# Substitutions in an antibody Fv against a YozE SAM-like domain

The target was the YozE SAM-like domain-containing protein from Sphingomonadales.

Target sequence: MPDTNDPESYLRKREPFGRWLIAQRDRGDWVDDLANAARGDRTFPKDGDPEAVRAHLRAQQADGDVFQAVDDAETDWLSY

Starting Fv, numbered sequentially along each chain: VH: QVQLVQSGAEVKKPGASVKVSCKASGYTSNPYDIHWVRQAPGQGLEWMGRINPDDGNTKYAPRLQDRVTMTRDTSTSTVYMELSSLRSEDTAVYYCARQVYSITNFGSGLDYWGQGTTVTVSS VL: DVVMTQSPLSLPVTLGQPASISCKSSQSLVYGEGTILLNWFQQRPGQSPRRLIYKASNRDSGVPDRFSGSGSGTDFTLKISRVEAEDVGVYYCMQNYKSPLTFGQGTRLEIK

Predicted starting complex, target first:
């Protein structure tokens, strides 16, 4: 109920997955490696959802292990 | 071809500091971290830490974190490792090594190593 | 820290014979559906380490096919099918599963 008097609470969305992902570091897991790779990719879909990121990675012929890191990141992003 | 070229050998007294450089040259399309690994005479390899040369983010081995500092100069593609309060047991060859972050070679570790820099600490 | 234990520490081998080096980790190095974050390095006398194997079983470019890596969970093996004179050196396993990165103690391979 605290959000009923804040008109921006209905418009607030969680950060786009792509932007959230590229900010990840020092987690101690492979999401760090994915985030490091994504920061160096000028075409990375920073405003994209998880499926946009997956489509981008498929188009670049990413190693299959990358998609496990995307799954892990999406799980954490959805709980954010 | 990527090369990591390190500064020359150093002789230091106990209590001094040493600063070793590692210059990355050659073409790379992928981001990378530079790690530092040392090897005392006749001994194995000890990880000291790593630095991201683009943003300066560092992580140090806990046993060394009070004495080690890593920095970079983005204009020359060079990173530095400084070890302070030197002791005789810091006598070692100091290596820099690269970890590339590539989606087509994901999870790969230290693929290229510098030539090593001998640091001798003697009274 | 992940402790990496190699055996043997000294390995004399007759030219042309096989060699086998064991590396054990204090915890599983498996990520996801089976990716193993274990690397093998060769250090020839007077040289920097050179990566031979990454992700437990993948040979680096230019590494002869007589080198192979295998293993599961916490137990890993580097094999050389026929030792050549140029294989003399010290071999290290390393885990890149979690920070800090840690190495085995090294296995010195010598021709007897």
């Amino acid at each position: 109920m605290p959000d009923t008097n804040d008109p921006e609470s209905y418009l607030r969305k969680r950060e786009p997955f792509g932007r959230w992902l590229i900010a990840q570091r020092d987690r101690g897991d492979w999401v760090d490696d994915l985030a490091n790779a994504a920061r160096g990719d000028r075409t990375f879909p920073k405003d994209g959802d998880p499926e946009a990121v997956r489509a981008h990675l498929r188009a670049q012929q990413a190693d299959g292990d990358v998609f496990q890191a995307v799954d892990d990141a999406e799980t954490d992003w959805l709980s954010y | 071809q990527v090369q990591l070229v390190q500064s020359g050998a150093e002789v230091k007294k106990p209590g001094a500091s040493v600063k070793v450089s590692c210059k990355a040259s050659g073409y790379t399309s992928n981001p990378y971290d530079i790690h530092w690994v040392r090897q005392a005479p006749g001994q194995g390899l000890e990880w000291m830490g790593r630095i991201n040369p683009d943003d300066g983010n560092t992580k140090y081995a806990p046993r060394l974190q009070d004495r080690v500092t890593m920095t970079r100069d983005t204009s020359t593609s060079t990173v530095y490792m400084e070890l302070s309060s030197l002791r005789s047991e810091d006598t070692a060859v100091y290596y820099c090594a690269r970890q590339v972050y590539s989606i087509t070679n994901f999870g790969s570790g230290l693929d290229y190593w510098g030539q090593g820099t001998t640091v001798t600490v003697s009274s | 820290d992940v402790v990496m234990t190699q055996s043997p520490l000294s390995l004399p081998v007759t030219l042309g014979q096989p060699a086998s080096i064991s590396c054990k980790s204090s915890q599983s190095l498996v990520y996801g559906e089976g990716t193993i974050l274990l690397n093998w390095f060769q250090q020839r006398p007077g040289q920097s380490p050179r990566r031979l194997i990454y992700k437990a079983s993948n040979r680096d470019s230019g590494v002869p096919d007589r080198f192979s890596g295998s293993g599961s969970g916490t137990d890993f093996t580097l094999k050389i099918s026929r030792v050549e004179a140029e294989d003399v050196g010290v071999y290290y396993c390393m885990q890149n599963y979690k920070s800090p990165l840690t190495f085995g103690q090294g296995t010195r391979l010598e021709i007897k």

Every structure and every gain or loss in binding described here was a computational estimate, not a measurement.

## Step 1: VH 55 and 106

When we introduced D to Q at VH position 55 and F to Y at VH position 106, predicted binding was far looser. In the parent, VH D55 formed a salt bridge with target R25, and VH F106 nestled among target W30, L34, V66 and A69. The variant could not be placed reliably. Losing the charge or burying a hydroxyl may have been responsible.

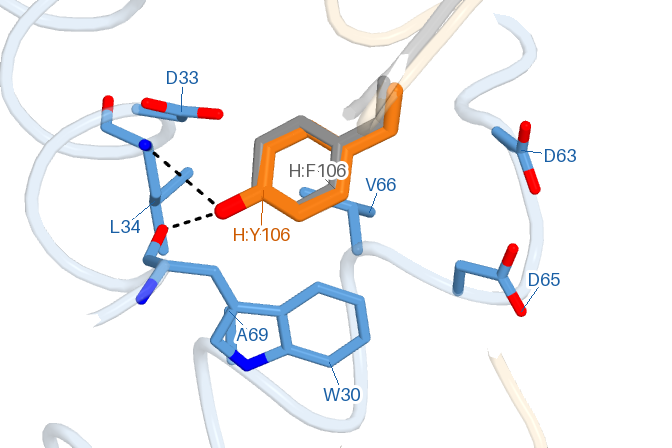
F to Y at VH position 106, with the old side chain gray, the new one orange, and target residues including W30, L34 and V66 blue. Each close-up shows one of several predicted models, with close polar atoms joined by dashes; some don't hold up in repeat predictions, and the text doesn't count them.

## Step 2: VH 103 and VL 35

Under I to G at VH position 103 and T to K at VL position 35, modelled binding was much worse, and no dependable complex emerged. VH I103 had rested against target L57, Q60 and A62, while VL T35 hydrogen-bonded to target D65. Glycine probably sacrificed that packing, though the lysine may also have hurt.

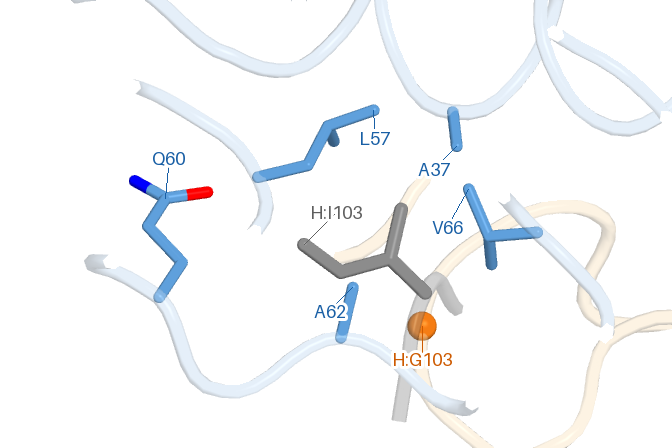
I to G at VH position 103, overlaid on the parent's pose beside target L57, Q60 and A62.

## Step 3: VH 50, 103 and 106, and VL 33

The variant with R to Y at VH position 50, I to W at VH 103, F to H at VH 106 and E to Q at VL 33 was predicted to be less able to bind. VH W103 reached further, to target L34, F44 and D41, and VL Q33 gained a backbone hydrogen bond to target Q68. However, VH Y50 lost the salt bridge to target D26, and VH H106 covered less surface than phenylalanine. These losses may have outweighed the added contacts.

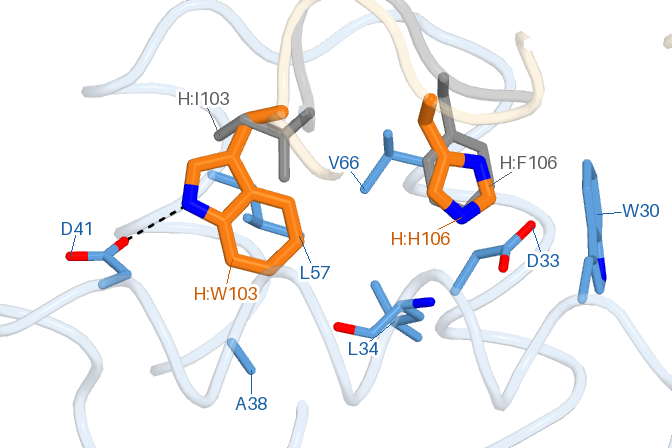
I to W at VH position 103 and F to H at VH position 106, near target W30, L34, D41 and V66.

## Step 4: VL 35

Against the parent, T to A at VL position 35 lost on predicted affinity. Alanine still touched target W30 and D65 but gave up the hydrogen bond to D65. The larger, branched threonine probably engaged this surface more fully.

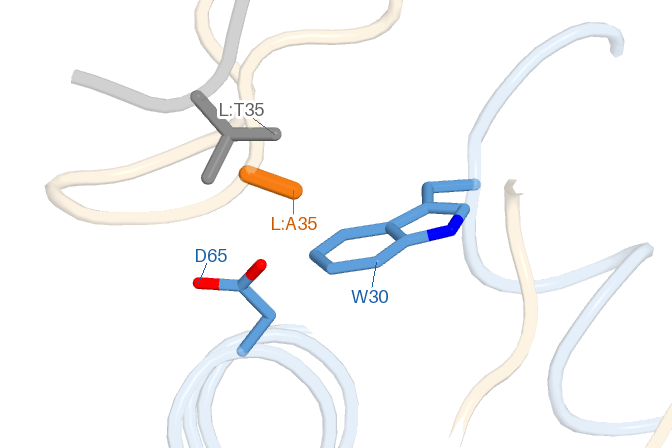
T to A at VL position 35, beside target W30 and D65.

## Step 5: VH 101 and VL 32

Introducing Y to R at VH position 101 and G to N at VL position 32 gave far looser computed binding. VH Y101 had lain along target helix residues D33, N36 and A37, while VL G32 only grazed target Q68. Losing the aromatic face was a plausible cause, but the variant's placement was too uncertain to tell.

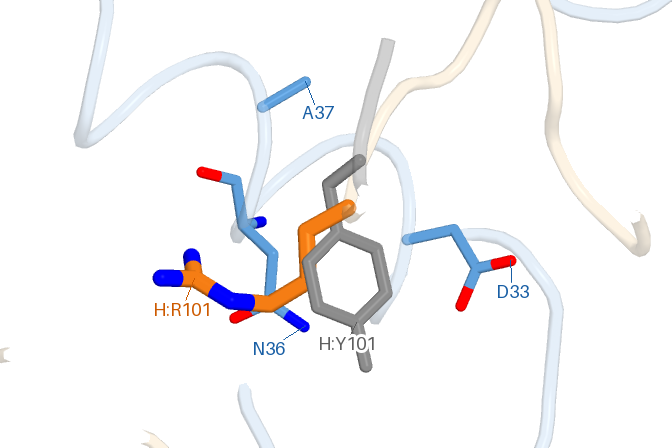
Y to R at VH position 101, overlaid on the parent's pose beside target D33, N36 and A37.

## Step 6: VL 37

Under L to R at VL position 37, predicted binding was far better, and this variant became the parent. Arginine preserved the contact with target W30 and formed a salt bridge with target D65, which VL K55 gave up. Its long, positively charged side chain appeared to suit an aromatic ring flanked by acidic residues.

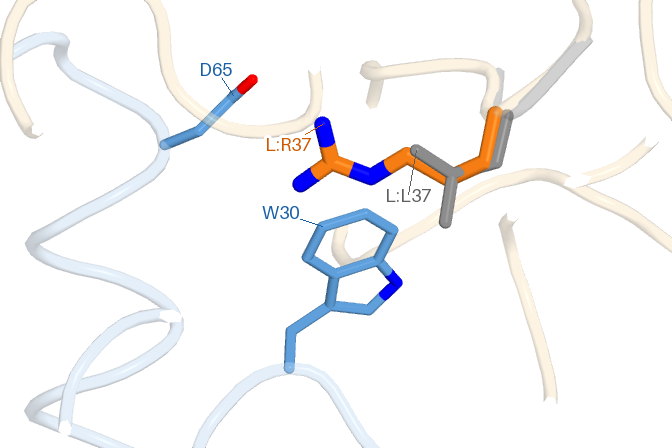
L to R at VL position 37, beside target W30 and D65.

## Step 7: VH 33 and 57, and VL 37 and 97

Combining D to S at VH position 33, N to D at VH 57, R to L at VL 37 and Y to F at VL 97 was expected to leave the Fv less able to bind. Leucine undid the previous substitution, returning the target D65 bridge to VL K55. VH D57 lost a hydrogen bond to target R25 and put negative charge near target D26. Both changes probably hurt, whereas the other positions had made only glancing contacts.

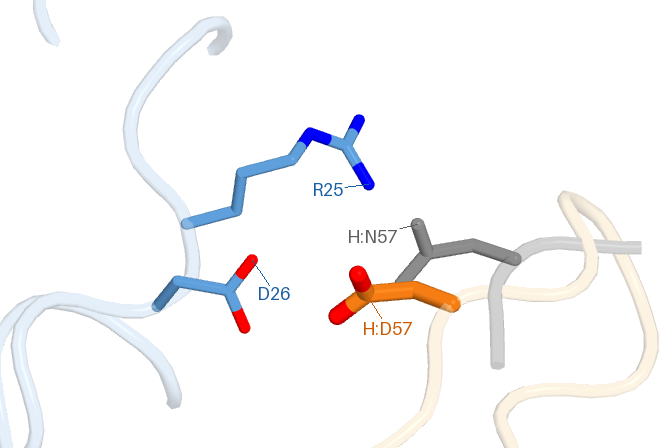
N to D at VH position 57, beside target R25 and D26.

## Step 8: VH 50 and 105

Against the parent, R to N at VH position 50 with N to T at VH position 105 lost on computed affinity. Neither new residue held a lasting contact, although VH N105 had itself only brushed target D63. VH K59 took over the bridge from VH R50 to target D26, perhaps an incomplete replacement, and VH F106 lost its backbone hydrogen bond to target D63.

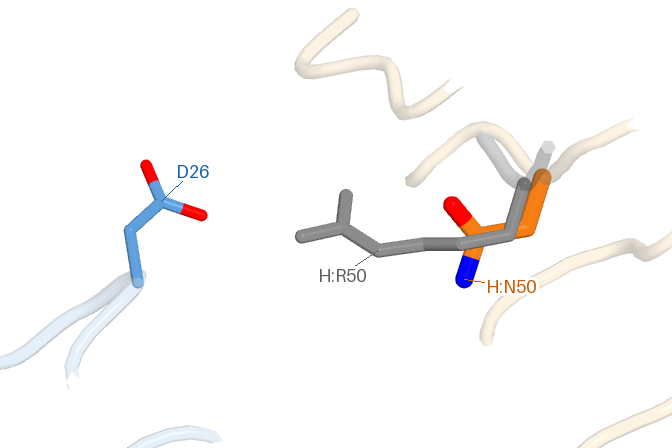
R to N at VH position 50, with target D26.

## Step 9: VH 103 and VL 33

When we introduced I to W at VH position 103 and E to N at VL position 33, predicted binding tightened, and both were carried forward. Tryptophan kept isoleucine's contacts, added target L34, A37, A38 and F44, and hydrogen-bonded to target D41. The indole seemed to fill a largely hydrophobic pocket while satisfying its polar edge. VL N33 may also have helped by shedding negative charge and making a backbone hydrogen bond to target Q68. The gain came despite VL T35 losing its hydrogen bond to target D65.

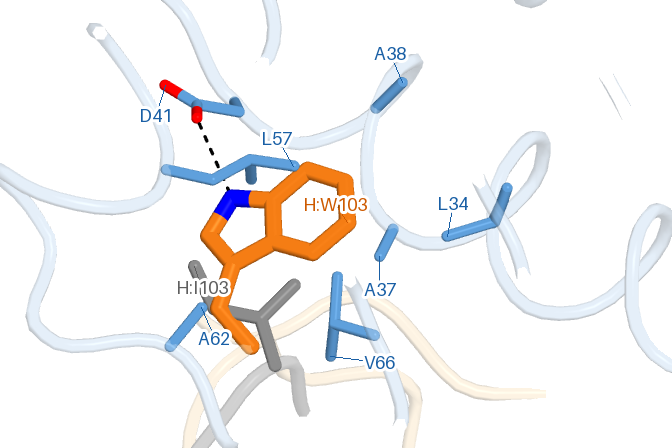
I to W at VH position 103, among target L34, A38, D41 and L57.

## Step 10: VH 50 and 106

Under R to S at VH position 50 and F to R at VH position 106, modelled binding was far worse. Serine lost the bridge to target D26, and arginine kept none of phenylalanine's packing around target W30, L34 and V66. That nonpolar patch probably could not accommodate a charge.

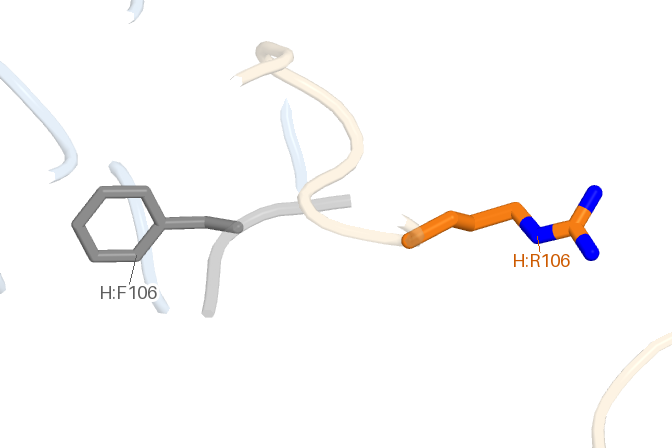
F to R at VH position 106, with the parent overlaid on the new pose and no target residue close enough to draw.

## Step 11: VH 106 and VL 31, 32 and 37

The variant with F to Y at VH position 106, Y to R at VL 31, G to R at VL 32 and R to Q at VL 37 was predicted to be much less able to bind. VH Y106 stayed seated, and VL R32 paired with target D72. However, VL R31 lost tyrosine's hydrogen bond to the target W30 backbone. VL Q37 also gave up target W30 and arginine's salt bridge, by then with target D33. A poorer hold around W30 probably contributed.

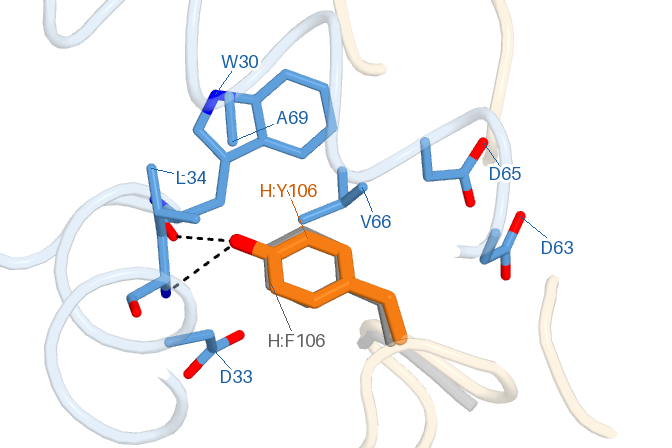
F to Y at VH position 106, among target W30, L34, V66 and A69.

## Step 12: VH 103 and VL 31

Against the parent, W to I at VH position 103 with Y to V at VL position 31 lost heavily on predicted affinity. Isoleucine no longer reached target L34, F44 or D41. Valine still met target W30 but could not hydrogen-bond to its backbone. Both aliphatic replacements seemed too short and lacked the aromatics' polar groups.

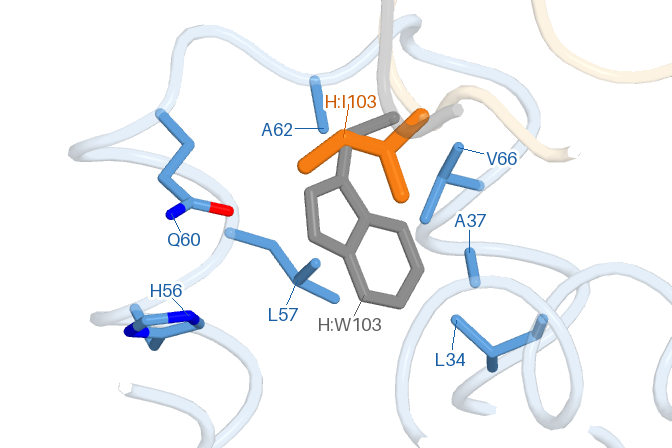
W to I at VH position 103, with target L34, L57, Q60 and A62.

## Step 13: VH 50 and 103

Introducing R to M at VH position 50 and W to L at VH position 103 gave far looser computed binding. Uncharged methionine lost the bridge to target D26. Leucine retained target A37, L57 and V66 and the backbone bond with target D63, but lost the hydrogen bond to target D41 and probably underfilled the pocket.

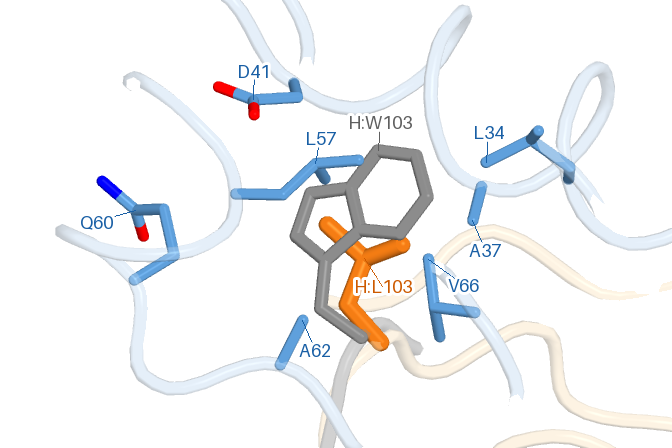
W to L at VH position 103, with target A37, D41, L57 and V66.

## Step 14: VH 102 and VL 34

Under S to I at VH position 102 and G to R at VL position 34, predicted binding was worse. Isoleucine found no stable partner, and arginine only skimmed target D65 and Q68. The original residues had also been peripheral, and hydrogen bonds elsewhere were both gained and lost, so the contacts offered no clear explanation.

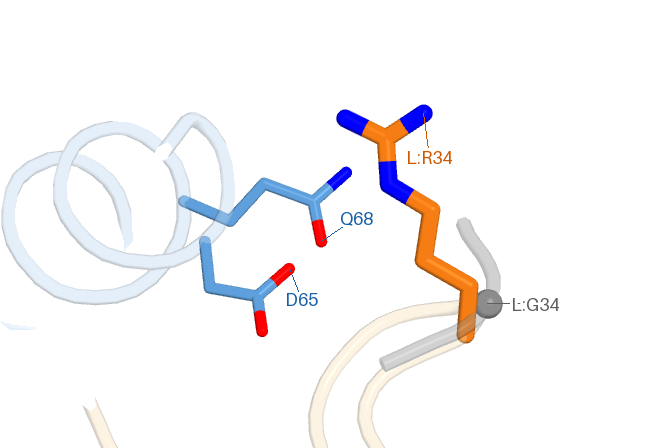
G to R at VL position 34, near target D65 and Q68.

## Step 15: VH 53 and 108, and VL 32 and 35

Combining P to E at VH position 53, S to R at VH 108, G to H at VL 32 and T to I at VL 35 was expected to leave the Fv better able to bind, and this became the parent. Where glycine had hardly made contact, VL H32 lay against target W30, Q68 and D72, hydrogen-bonding to the latter two. VL I35 kept target W30 and D65 and added Q68. Neither VH position engaged the target steadily, so the VL pair seemed the likelier cause, though no substitution was isolated.

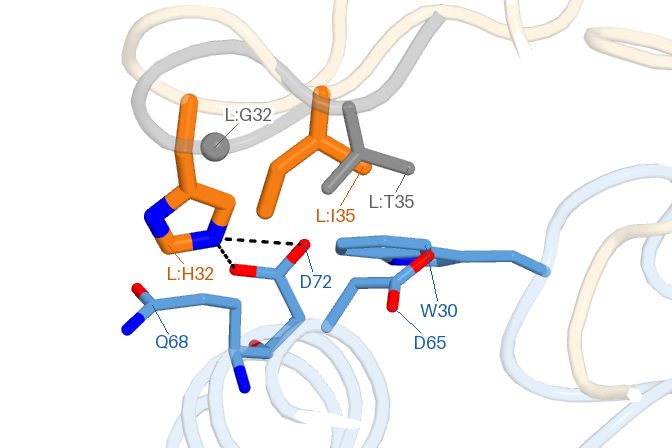
T to I at VL position 35 and G to H at VL position 32, beside target W30, D65, Q68 and D72.

## Step 16: VL 37

Against the parent, R to D at VL position 37 lost on modelled affinity. The packing against target W30 and the bridge to target D33 disappeared, and nearby VL Y31 and H32 lost hydrogen bonds. Aspartate was probably too short and repelled by the acidic surface.

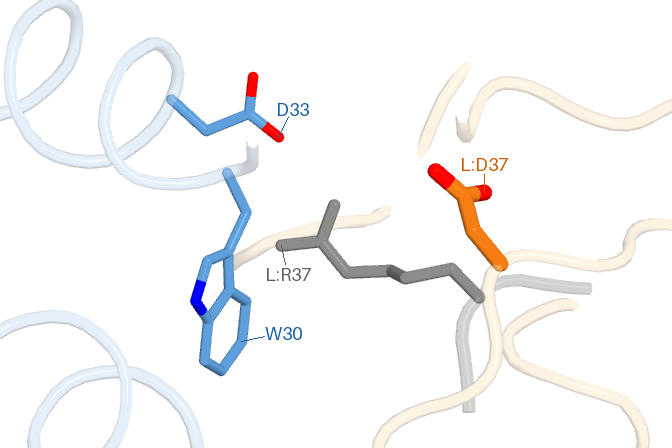
R to D at VL position 37, with target W30 and D33.

## Step 17: VH 103 and VL 31

When we introduced W to I at VH position 103 and Y to R at VL position 31, predicted binding was far looser. Isoleucine again fell short of target D41 and F44, while arginine left target W30 and merely grazed target D29. Both aromatic losses probably mattered, but their shares could not be separated.

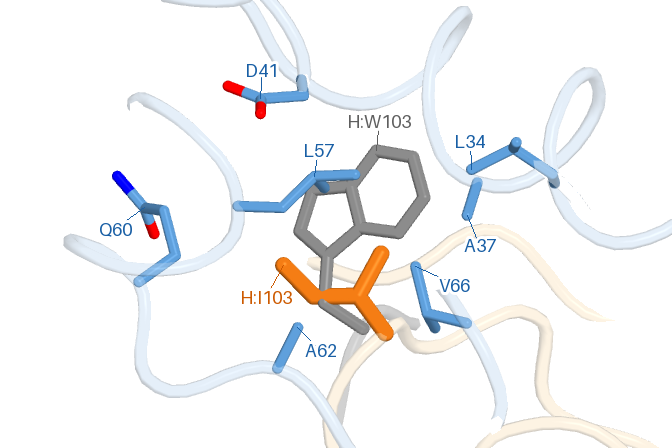
W to I at VH position 103, with target L34, D41, L57 and V66.

## What the predictions favored

The best design came from step 15 and was predicted to bind far better than the start, with a confidently modelled interface. It carried the new residues VH E53, W103 and R108, and VL H32, N33, I35 and R37.

Final Fv: VH: QVQLVQSGAEVKKPGASVKVSCKASGYTSNPYDIHWVRQAPGQGLEWMGRINEDDGNTKYAPRLQDRVTMTRDTSTSTVYMELSSLRSEDTAVYYCARQVYSWTNFGRGLDYWGQGTTVTVSS VL: DVVMTQSPLSLPVTLGQPASISCKSSQSLVYHNGIIRLNWFQQRPGQSPRRLIYKASNRDSGVPDRFSGSGSGTDFTLKISRVEAEDVGVYYCMQNYKSPLTFGQGTRLEIK

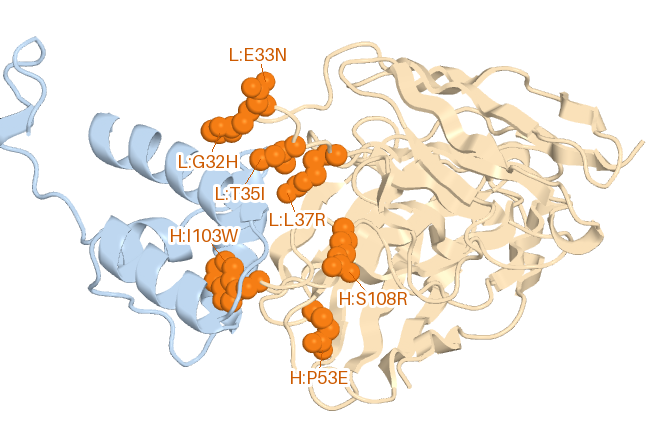
The final complex, with the target pale blue, the binder pale orange and side chains differing from the start as orange spheres.

The predictions favored an aromatic core in CDR-H3. VH W103 filled the pocket around target L34, F44 and L57 and bonded to target D41, VH F106 sat among target W30, L34 and V66, and VH Y101 lay along the adjoining helix. Around target W30 and Q68, the preferred design offered hydrogen-bonding rings at VL 31 and 32 and a branched side chain at VL 35.

Complementary charges surrounded this core. Arginine at VL 37, near target D33 and D65, had the clearest support from single substitutions. VL K55 paired with target D63 and D65, VH R50 with target D26, and VH D55 with target R25.

The predictions disfavored alanine at VL 35 and leucine or aspartate at VL 37. On the evidence of combined substitutions only, they also argued against shrinking VH 103, replacing the aromatics at VH 101, VH 106 or VL 31, neutralizing VH 50, or placing an acid beside target D26.